# Designing a minibinder against Csm2

The target is Csm2, a subunit of bacterial type III-A CRISPR defense complexes. Its site is a helical surface where valines and tyrosines lie among lysines and arginines.

Target sequence: MKLTEENYVKTAENVIKKLIQEIEQKKSRIGLVTTSKIRNLLAMTAEIYNDVINSTDERLSQEVIGRINYLKVRVVYEAGREPSVKNFVVGAELLDCLDDIKGSRKQFLLFSRYMEALVAYRKFYGQKDE

Starting 75-residue binder: SLEELRKILKELKEAQEKVVRENFDSGEAEDFLDMVEDMAEDIEEMIESDDDDDDGYDMLIFFAMFLKLLVELSQ

Predicted complex (target, then binder):
Amino acid sequence: MKLTEENYVKTAENVIKKLIQEIEQKKSRIGLVTTSKIRNLLAMTAEIYNDVINSTDERLSQEVIGRINYLKVRVVYEAGREPSVKNFVVGAELLDCLDDIKGSRKQFLLFSRYMEALVAYRKFYGQKDE
Amino acid sequence: SLEELRKILKELKEAQEKVVRENFDSGEAEDFLDMVEDMAEDIEEMIESDDDDDDGYDMLIFFAMFLKLLVELSQ
């Protein structure tokens, strides 16, 4: 799935709603990922985001691309430690979204905005942050 | 089976430790080895839980994915 300026907000909303539905249907003890855990994933982009927003070159440098690849490693690490994070990473298709960046400044900024929207909808639809 | 999952976990952990030690400077290697250990401990605990064998298997898939990414990063 490729994020666009037109779809990323609705995609984020649909992801959160689907995760909630899946928990309810399965009656799983593994709860919905917390807003703070999503924010931790977003924070991993913060150093990269600051460099990217201050640059105007649409083609990301090889250094930035390497840092995005390391971010992918960190996302898999966090997902491998906690099933609620794994369910979120899979449900939001974060690894595909990261792969779709392909050195594009625009696509990296869309990924960052998508993560912000995911936090917002998690907070909006989740009445208890567990 | 539990025994098969434990064997896969041990093999994946050893493979990841080898890749890290062979391909990264000591500072980076220490960080990656800590990640490998943390993941392996959490997955082992999950596998040994009677409550959710499917989650243990899914988490092993993510551990294998971590190995793949370490190899890619080393290149």
């Amino acid at each position: 799935m490729k994020l666009t300026e037109e779809n990323y907000v609705k995609t984020a909303e649909n992801v959160i709603k689907k995760l909630i539905q899946e928990i309810e249907q399965k009656k799983s003890r593994i709860g919905l990922v917390t807003t703070s855990k999503i924010r931790n994933l977003l924070a991993m982009t913060a150093e990269i985001y600051n460099d990217v927003i201050n640059s105007t070159d649409e083609r990301l440098s090889q250094e930035v691309i390497g840092r995005i690849n390391y971010l992918k490693v960190r996302v898999v690490y966090e997902a491998g430690r906690e099933p609620s994070v794994k369910n979120f990473v899979v449900g939001a298709e974060l690894l595909d979204c990261l792969d779709d960046i392909k050195g594009s400044r625009k696509q990296f900024l869309l990924f960052s905005r998508y993560m912000e929207a995911l936090v917002a909808y998690r907070k909006f639809y989740g009445q208890k942050d567990e | 089976s539990l025994e098969e999952l434990r064997k896969i976990l041990k093999e994946l952990k050893e493979a990841q430790e080898k890749v890290v030690r062979e391909n990264f400077d000591s500072g980076e290697a220490e960080d990656f080895l800590d990640m490998v250990e943390d993941m392996a401990e959490d997955i082992e605990e999950m596998i040994e839980s009677d409550d959710d064998d499917d989650d243990g298997y899914d988490m092993l898939i993510f551990f294998a994915m971590f190995l793949k990414l370490l190899v890619e990063l080393s290149q």

Binder helix 2 runs past target Tyr70, Tyr77 and Arg81, while helix 3 covers target Val73, Val76 and Lys86. All structures and effects on binding are computed predictions, not measurements. Every mutation is in the binder, and each mutant is compared with its parent, the best design so far.

## Mutant 1

If we make F32V/L69Y/L73K, do we lose affinity? Yes, predicted affinity falls, and the parent stays. Binder Val32 only grazes target Tyr70, where the larger Phe32 packs. Binder Lys73 reaches that ring and Tyr69 hydrogen-bonds to target Asp99, but binder Glu72 now lies near the same acid, possibly repelling it.

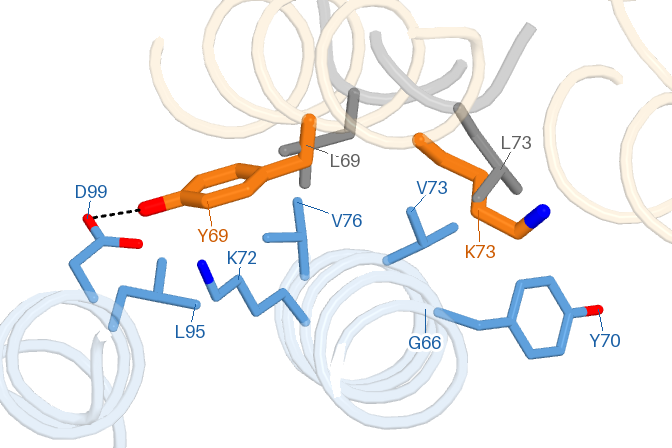
L69Y/L73K near target Tyr70 and Asp99, with old side chains gray, new ones orange and target residues blue. In every panel, a dashed line is a polar contact in that particular model; some don't hold up in repeat predictions, and the text doesn't count them.

## Mutant 2

What does N23H/E41D/F62Y/L73M do to affinity? It raises predicted affinity, and all four mutations carry forward. Binder Tyr62 keeps a ring against target Val76, Ala79 and Lys86, trading Val90 for Gly80. Binder Met73 adds packing against target Asn69 and Val73. These two probably matter most, since binder positions 23 and 41 make no lasting contact.

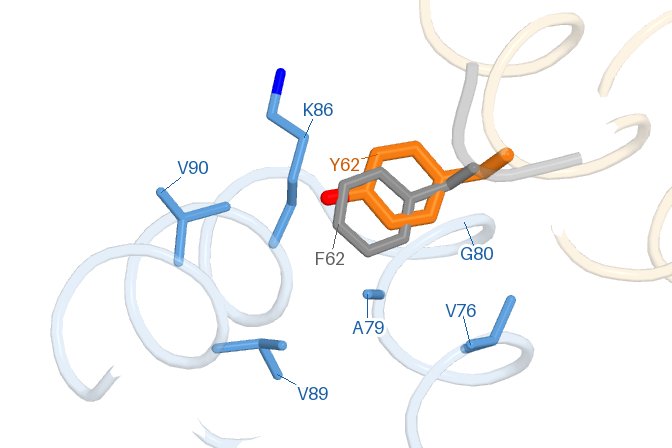
F62Y near target Val76, Ala79, Gly80 and Lys86.

## Mutant 3

Does M39L/D42F/F66I/L69A reduce affinity? Yes, predicted affinity seems to decrease sharply. Binder Phe42 touches target Arg81 but cannot keep the salt bridge, and the smaller binder Ile66 and Ala69 lose target Val73. The binder shifts, gaining some contacts but breaking its Asp38 hydrogen bond to target Tyr77.

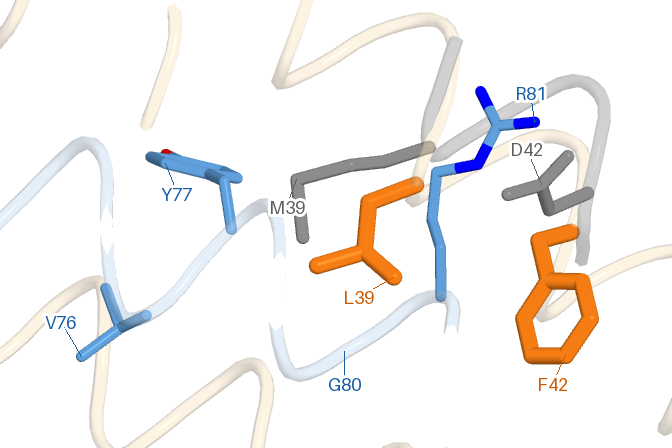
M39L/D42F near target Tyr77, Gly80 and Arg81.

## Mutant 4

If we make M35D/Y62M/L69E, do we lose affinity? Yes, predicted affinity falls steeply, and no reliable binding arrangement emerges. The parent's Met35 and Leu69 both lie against target Val73, so burying acids there is probably costly.

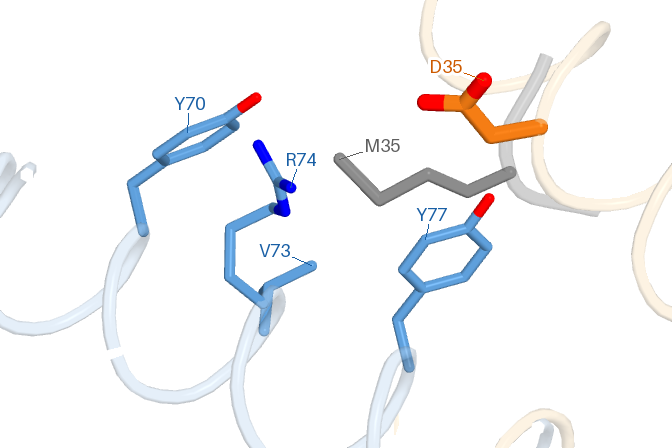
M35D overlaid on the parent's pose, near target Tyr70, Val73 and Tyr77.

## Mutant 5

What does D38Y/D58Q/L69M do to affinity? It greatly lowers predicted affinity, leaving the binder's placement uncertain. The parent's Asp38 and Asp58 form salt bridges with target Arg81 and Lys86, respectively. Neutral replacements cannot do this, which may explain the loss.

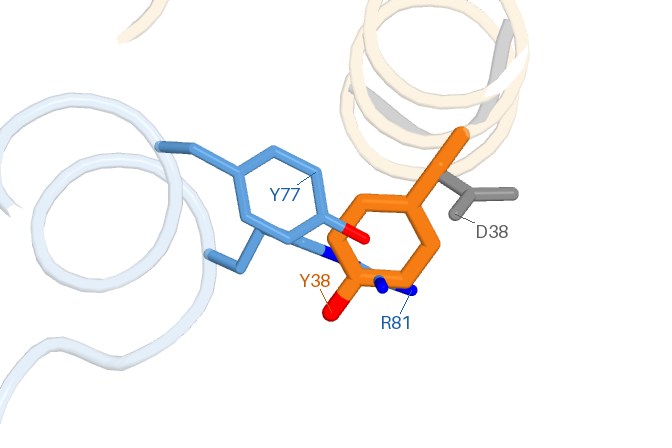
D38Y overlaid on the parent's pose, near target Tyr77 and Arg81.

## Mutant 6

Does E28L/D50G/M65L reduce affinity? No, predicted affinity seems to increase, and this becomes the parent. Binder Leu28 rests against target Tyr70, where glutamate makes no lasting contact, and binder Leu65 settles onto target Val76, which methionine only brushes. Better hydrophobic coverage is a plausible cause. Binder Gly50 sits in a loop outside the interface.

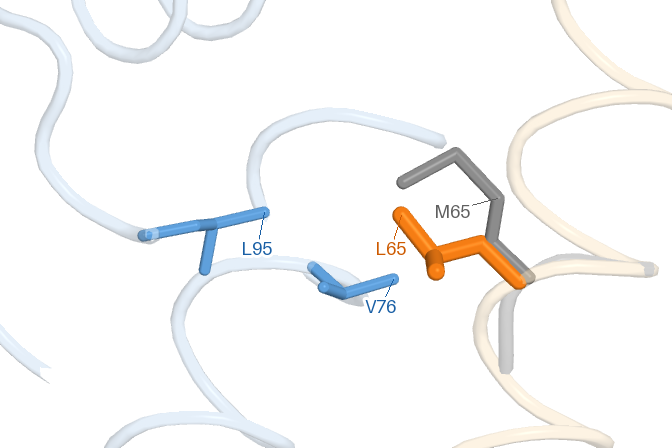
M65L near target Val76 and Leu95.

## Mutant 7

If we make E37N/D55Q/I61Y, do we lose affinity? No, we gain predicted affinity, and all three mutations are kept. Binder Gln55, longer than aspartate and uncharged, reaches target Pro83. Binder Asn37 and Tyr61 do not consistently touch the target, so contacts cannot explain any part they play.

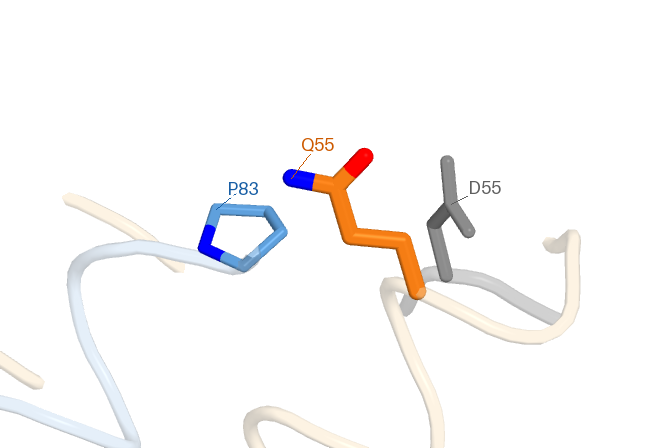
D55Q near target Pro83.

## Mutant 8

What does M35E/M59R/L69I do to affinity? It lowers predicted affinity sharply, with no dependable pose. The parent's Met35 nestles among target Tyr70, Arg74 and Tyr77. Glutamate probably suits those ring surfaces poorly, despite the nearby positive charge. The parent's Met59 only skims target Gly80, so it has little contact to lose.

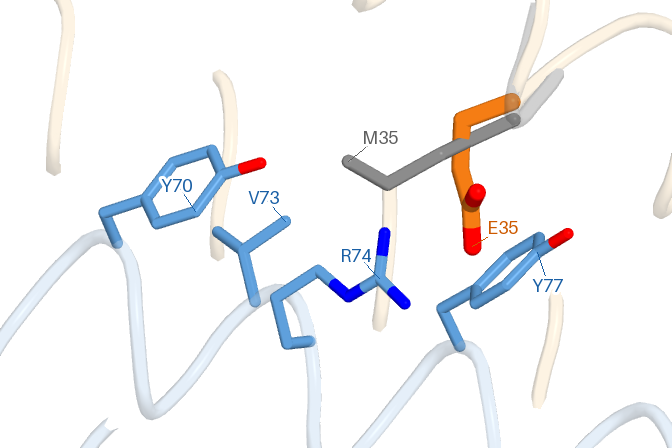
M35E overlaid on the parent's pose, near target Tyr70, Arg74 and Tyr77.

## Mutant 9

Does F32N/Q55K/L65N/L69F reduce affinity? Yes, modelled affinity seems to decrease greatly, and the binder cannot be placed reliably. The parent's Phe32 covers target Tyr70 and Val73, and binder Leu65 covers target Val76. Small, polar asparagines are likely poor substitutes on this greasy surface.

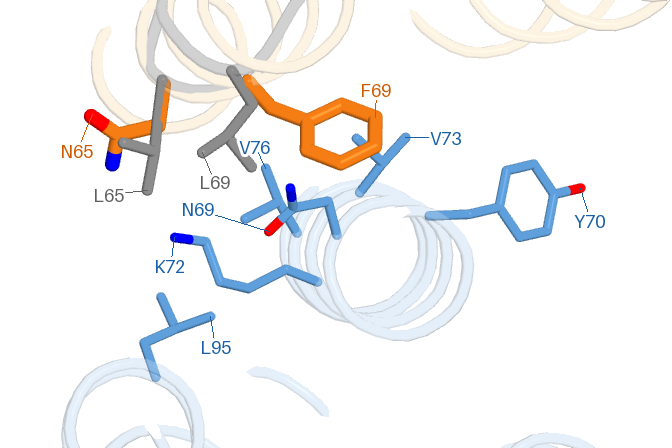
L69F/L65N overlaid on the parent's pose, near target Lys72, Val73 and Val76.

## Mutant 10

If we make M59L/L69D/M73N, do we lose affinity? Yes, predicted affinity falls a long way. Binder position 69 lets go of target Lys72, Val73 and Val76, and binder position 73 leaves target Asn69. The pose changes, and binder Leu28 and Asp31 lose interactions with target Tyr70, suggesting that polar mutations in helix 3 can unsettle helix 2.

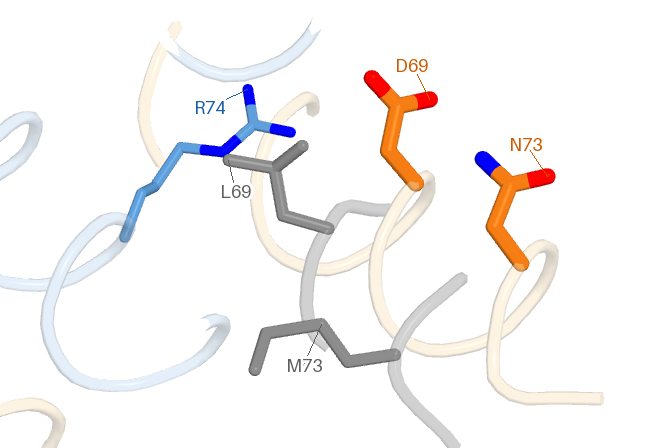
L69D/M73N with the parent overlaid on the new pose, showing target Arg74.

## Mutant 11

What does D38Y/L65Y/F66A/M73E do to affinity? It lowers predicted affinity substantially, leaving no trustworthy pose. The parent's Phe66 spans target Val73, Val76 and Tyr77, which alanine is too small to do. Losing the polar bonds from binder Asp38 to target Tyr77 and Arg81 may add to the cost.

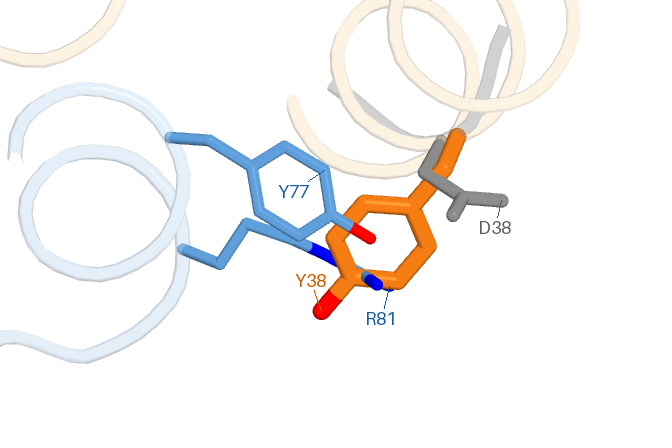
D38Y superimposed on the parent's pose, beside target Tyr77 and Arg81.

## Mutant 12

Does M35E/D42Q/Y62V reduce affinity? Yes, predicted affinity seems to decrease steeply, and the complex is uncertain. The binder gains a charge at hydrophobic position 35, loses an acid that pairs with target Arg81, and gives up the ring over target Ala79 and Gly80. Any of these could contribute.

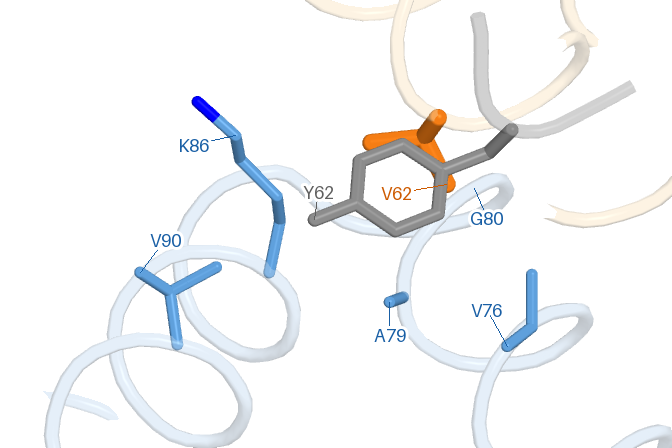
Y62V near target Val76, Ala79 and Gly80.

## Mutant 13

If we make M35S/Q55L/L69D/M73S, do we lose affinity? Yes, computed affinity falls heavily, with no clear placement. Binder Met35, Leu69 and Met73 all become short and polar, probably stripping packing from both helices. Leucine at binder position 55, which faces target Pro83 in the parent, does not compensate.

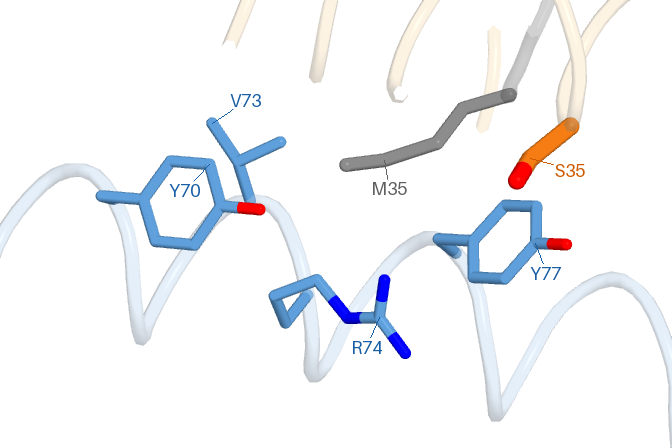
M35S overlaid on the parent's pose, near target Tyr70, Arg74 and Tyr77.

## Mutant 14

What does M35Q/Y62L/L65I do to affinity? It greatly lowers predicted affinity, and the pose is unresolved. Glutamine resembles binder Met35 in length but would bring a polar amide against the target's tyrosines. Leucine lacks the broad face of binder Tyr62, and isoleucine branches differently from binder Leu65, so shape may matter too.

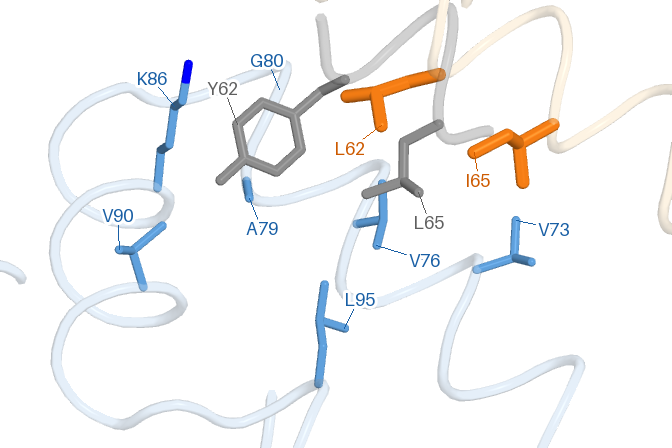
Y62L/L65I near target Val76, Ala79 and Leu95.

## Mutant 15

Does D31W/L65W/F66Q reduce affinity? Yes, predicted affinity seems to decrease sharply, without a convincing pose. The parent's Asp31 hydrogen-bonds to target Tyr70, and binder Leu65 and Phe66 both meet target Val76. Tryptophans may crowd these spots, while glutamine removes a central hydrophobic ring.

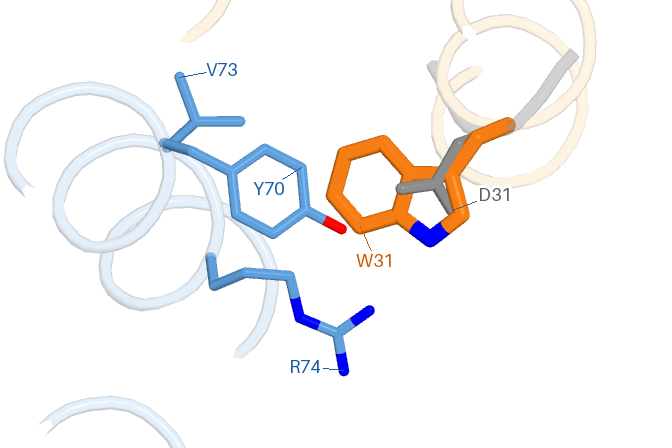
D31W overlaid on the parent's pose, near target Tyr70 and Arg74.

## Mutant 16

If we make F32H/D38N/D58G/L69K, do we lose affinity? Yes, predicted affinity falls far below the parent's. Binder Asn38 keeps the hydrogen bond to target Tyr77, but the mutated positions lose their salt bridges to target Arg81 and Lys86. Packing also thins: binder His32 hardly reaches target Tyr70, and binder Lys69 retains only target Val73.

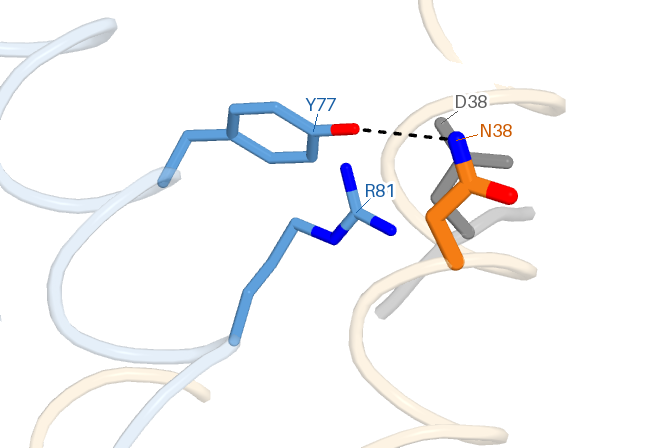
D38N near target Tyr77 and Arg81.

## Mutant 17

What does L65F/L69I/M73N do to affinity? It lowers predicted affinity greatly. Binder Phe65 adds target Leu95, binder Ile69 loses target Lys72, and binder position 73 moves from target Asn69 to Val73. Elsewhere the binder gains a hydrogen bond from Tyr62 to the target backbone but loses its Asp31 hydrogen bond and Asp58 salt bridge. These mixed changes only partly explain so large a drop.

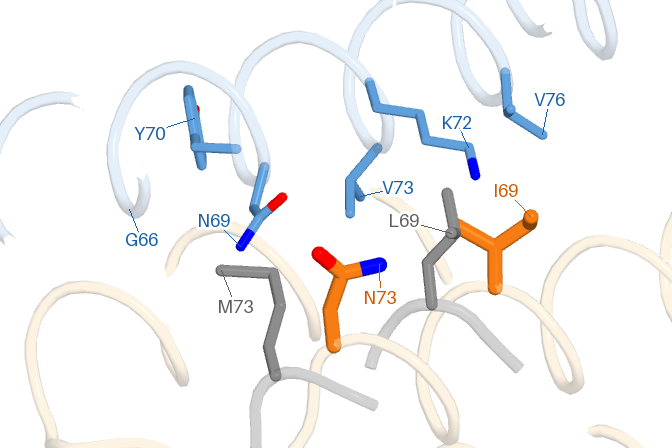
L69I/M73N near target Asn69, Lys72, Val73 and Val76.

## The final design

Mutant 7 is the best overall, with far better predicted binding than the start. It combines N23H/E41D/F62Y/L73M, E28L/D50G/M65L and E37N/D55Q/I61Y.

Final sequence: SLEELRKILKELKEAQEKVVREHFDSGLAEDFLDMVNDMADDIEEMIESGDDDDQGYDMLYYFALFLKLLVEMSQ

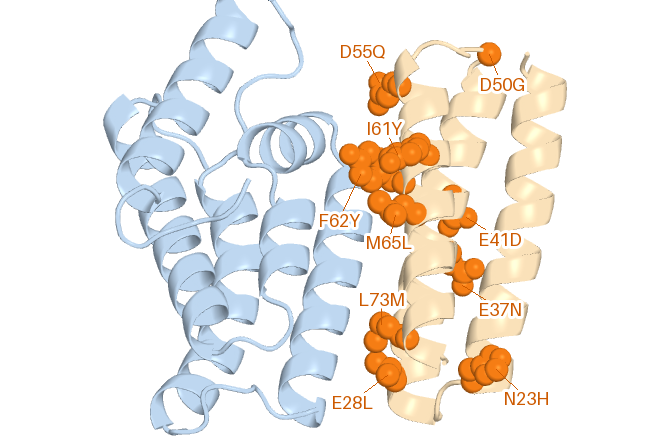
The final complex, with the target pale blue, the binder pale orange and side chains that differ from the start as orange spheres.

## What Csm2 wants from a binder

Because the mutations come in groups, preferences at single positions are inferences. The predictions favor a hydrophobic center, with binder Phe32, Met35, Met39, Leu65, Phe66 and Leu69 covering target Tyr70, Val73, Val76 and Tyr77. They also favor an aromatic ring at binder position 62, over the small target residues Ala79 and Gly80.

Around this center, the favored design pairs binder Asp38 and Asp42 with target Arg81, binder Asp58 with target Lys86, and binder Asp31 with target Tyr70. Binder Leu28, Gln55 and Met73 extend the packing to target Tyr70, Pro83 and Asn69, respectively.

The predictions argue against polar residues at binder position 35, removing the rings at 32, 62 or 66, and neutralizing the salt-bridging acids. They also favor leaving binder Leu69 alone: every mutant that replaces it fares worse, even when the replacement is hydrophobic.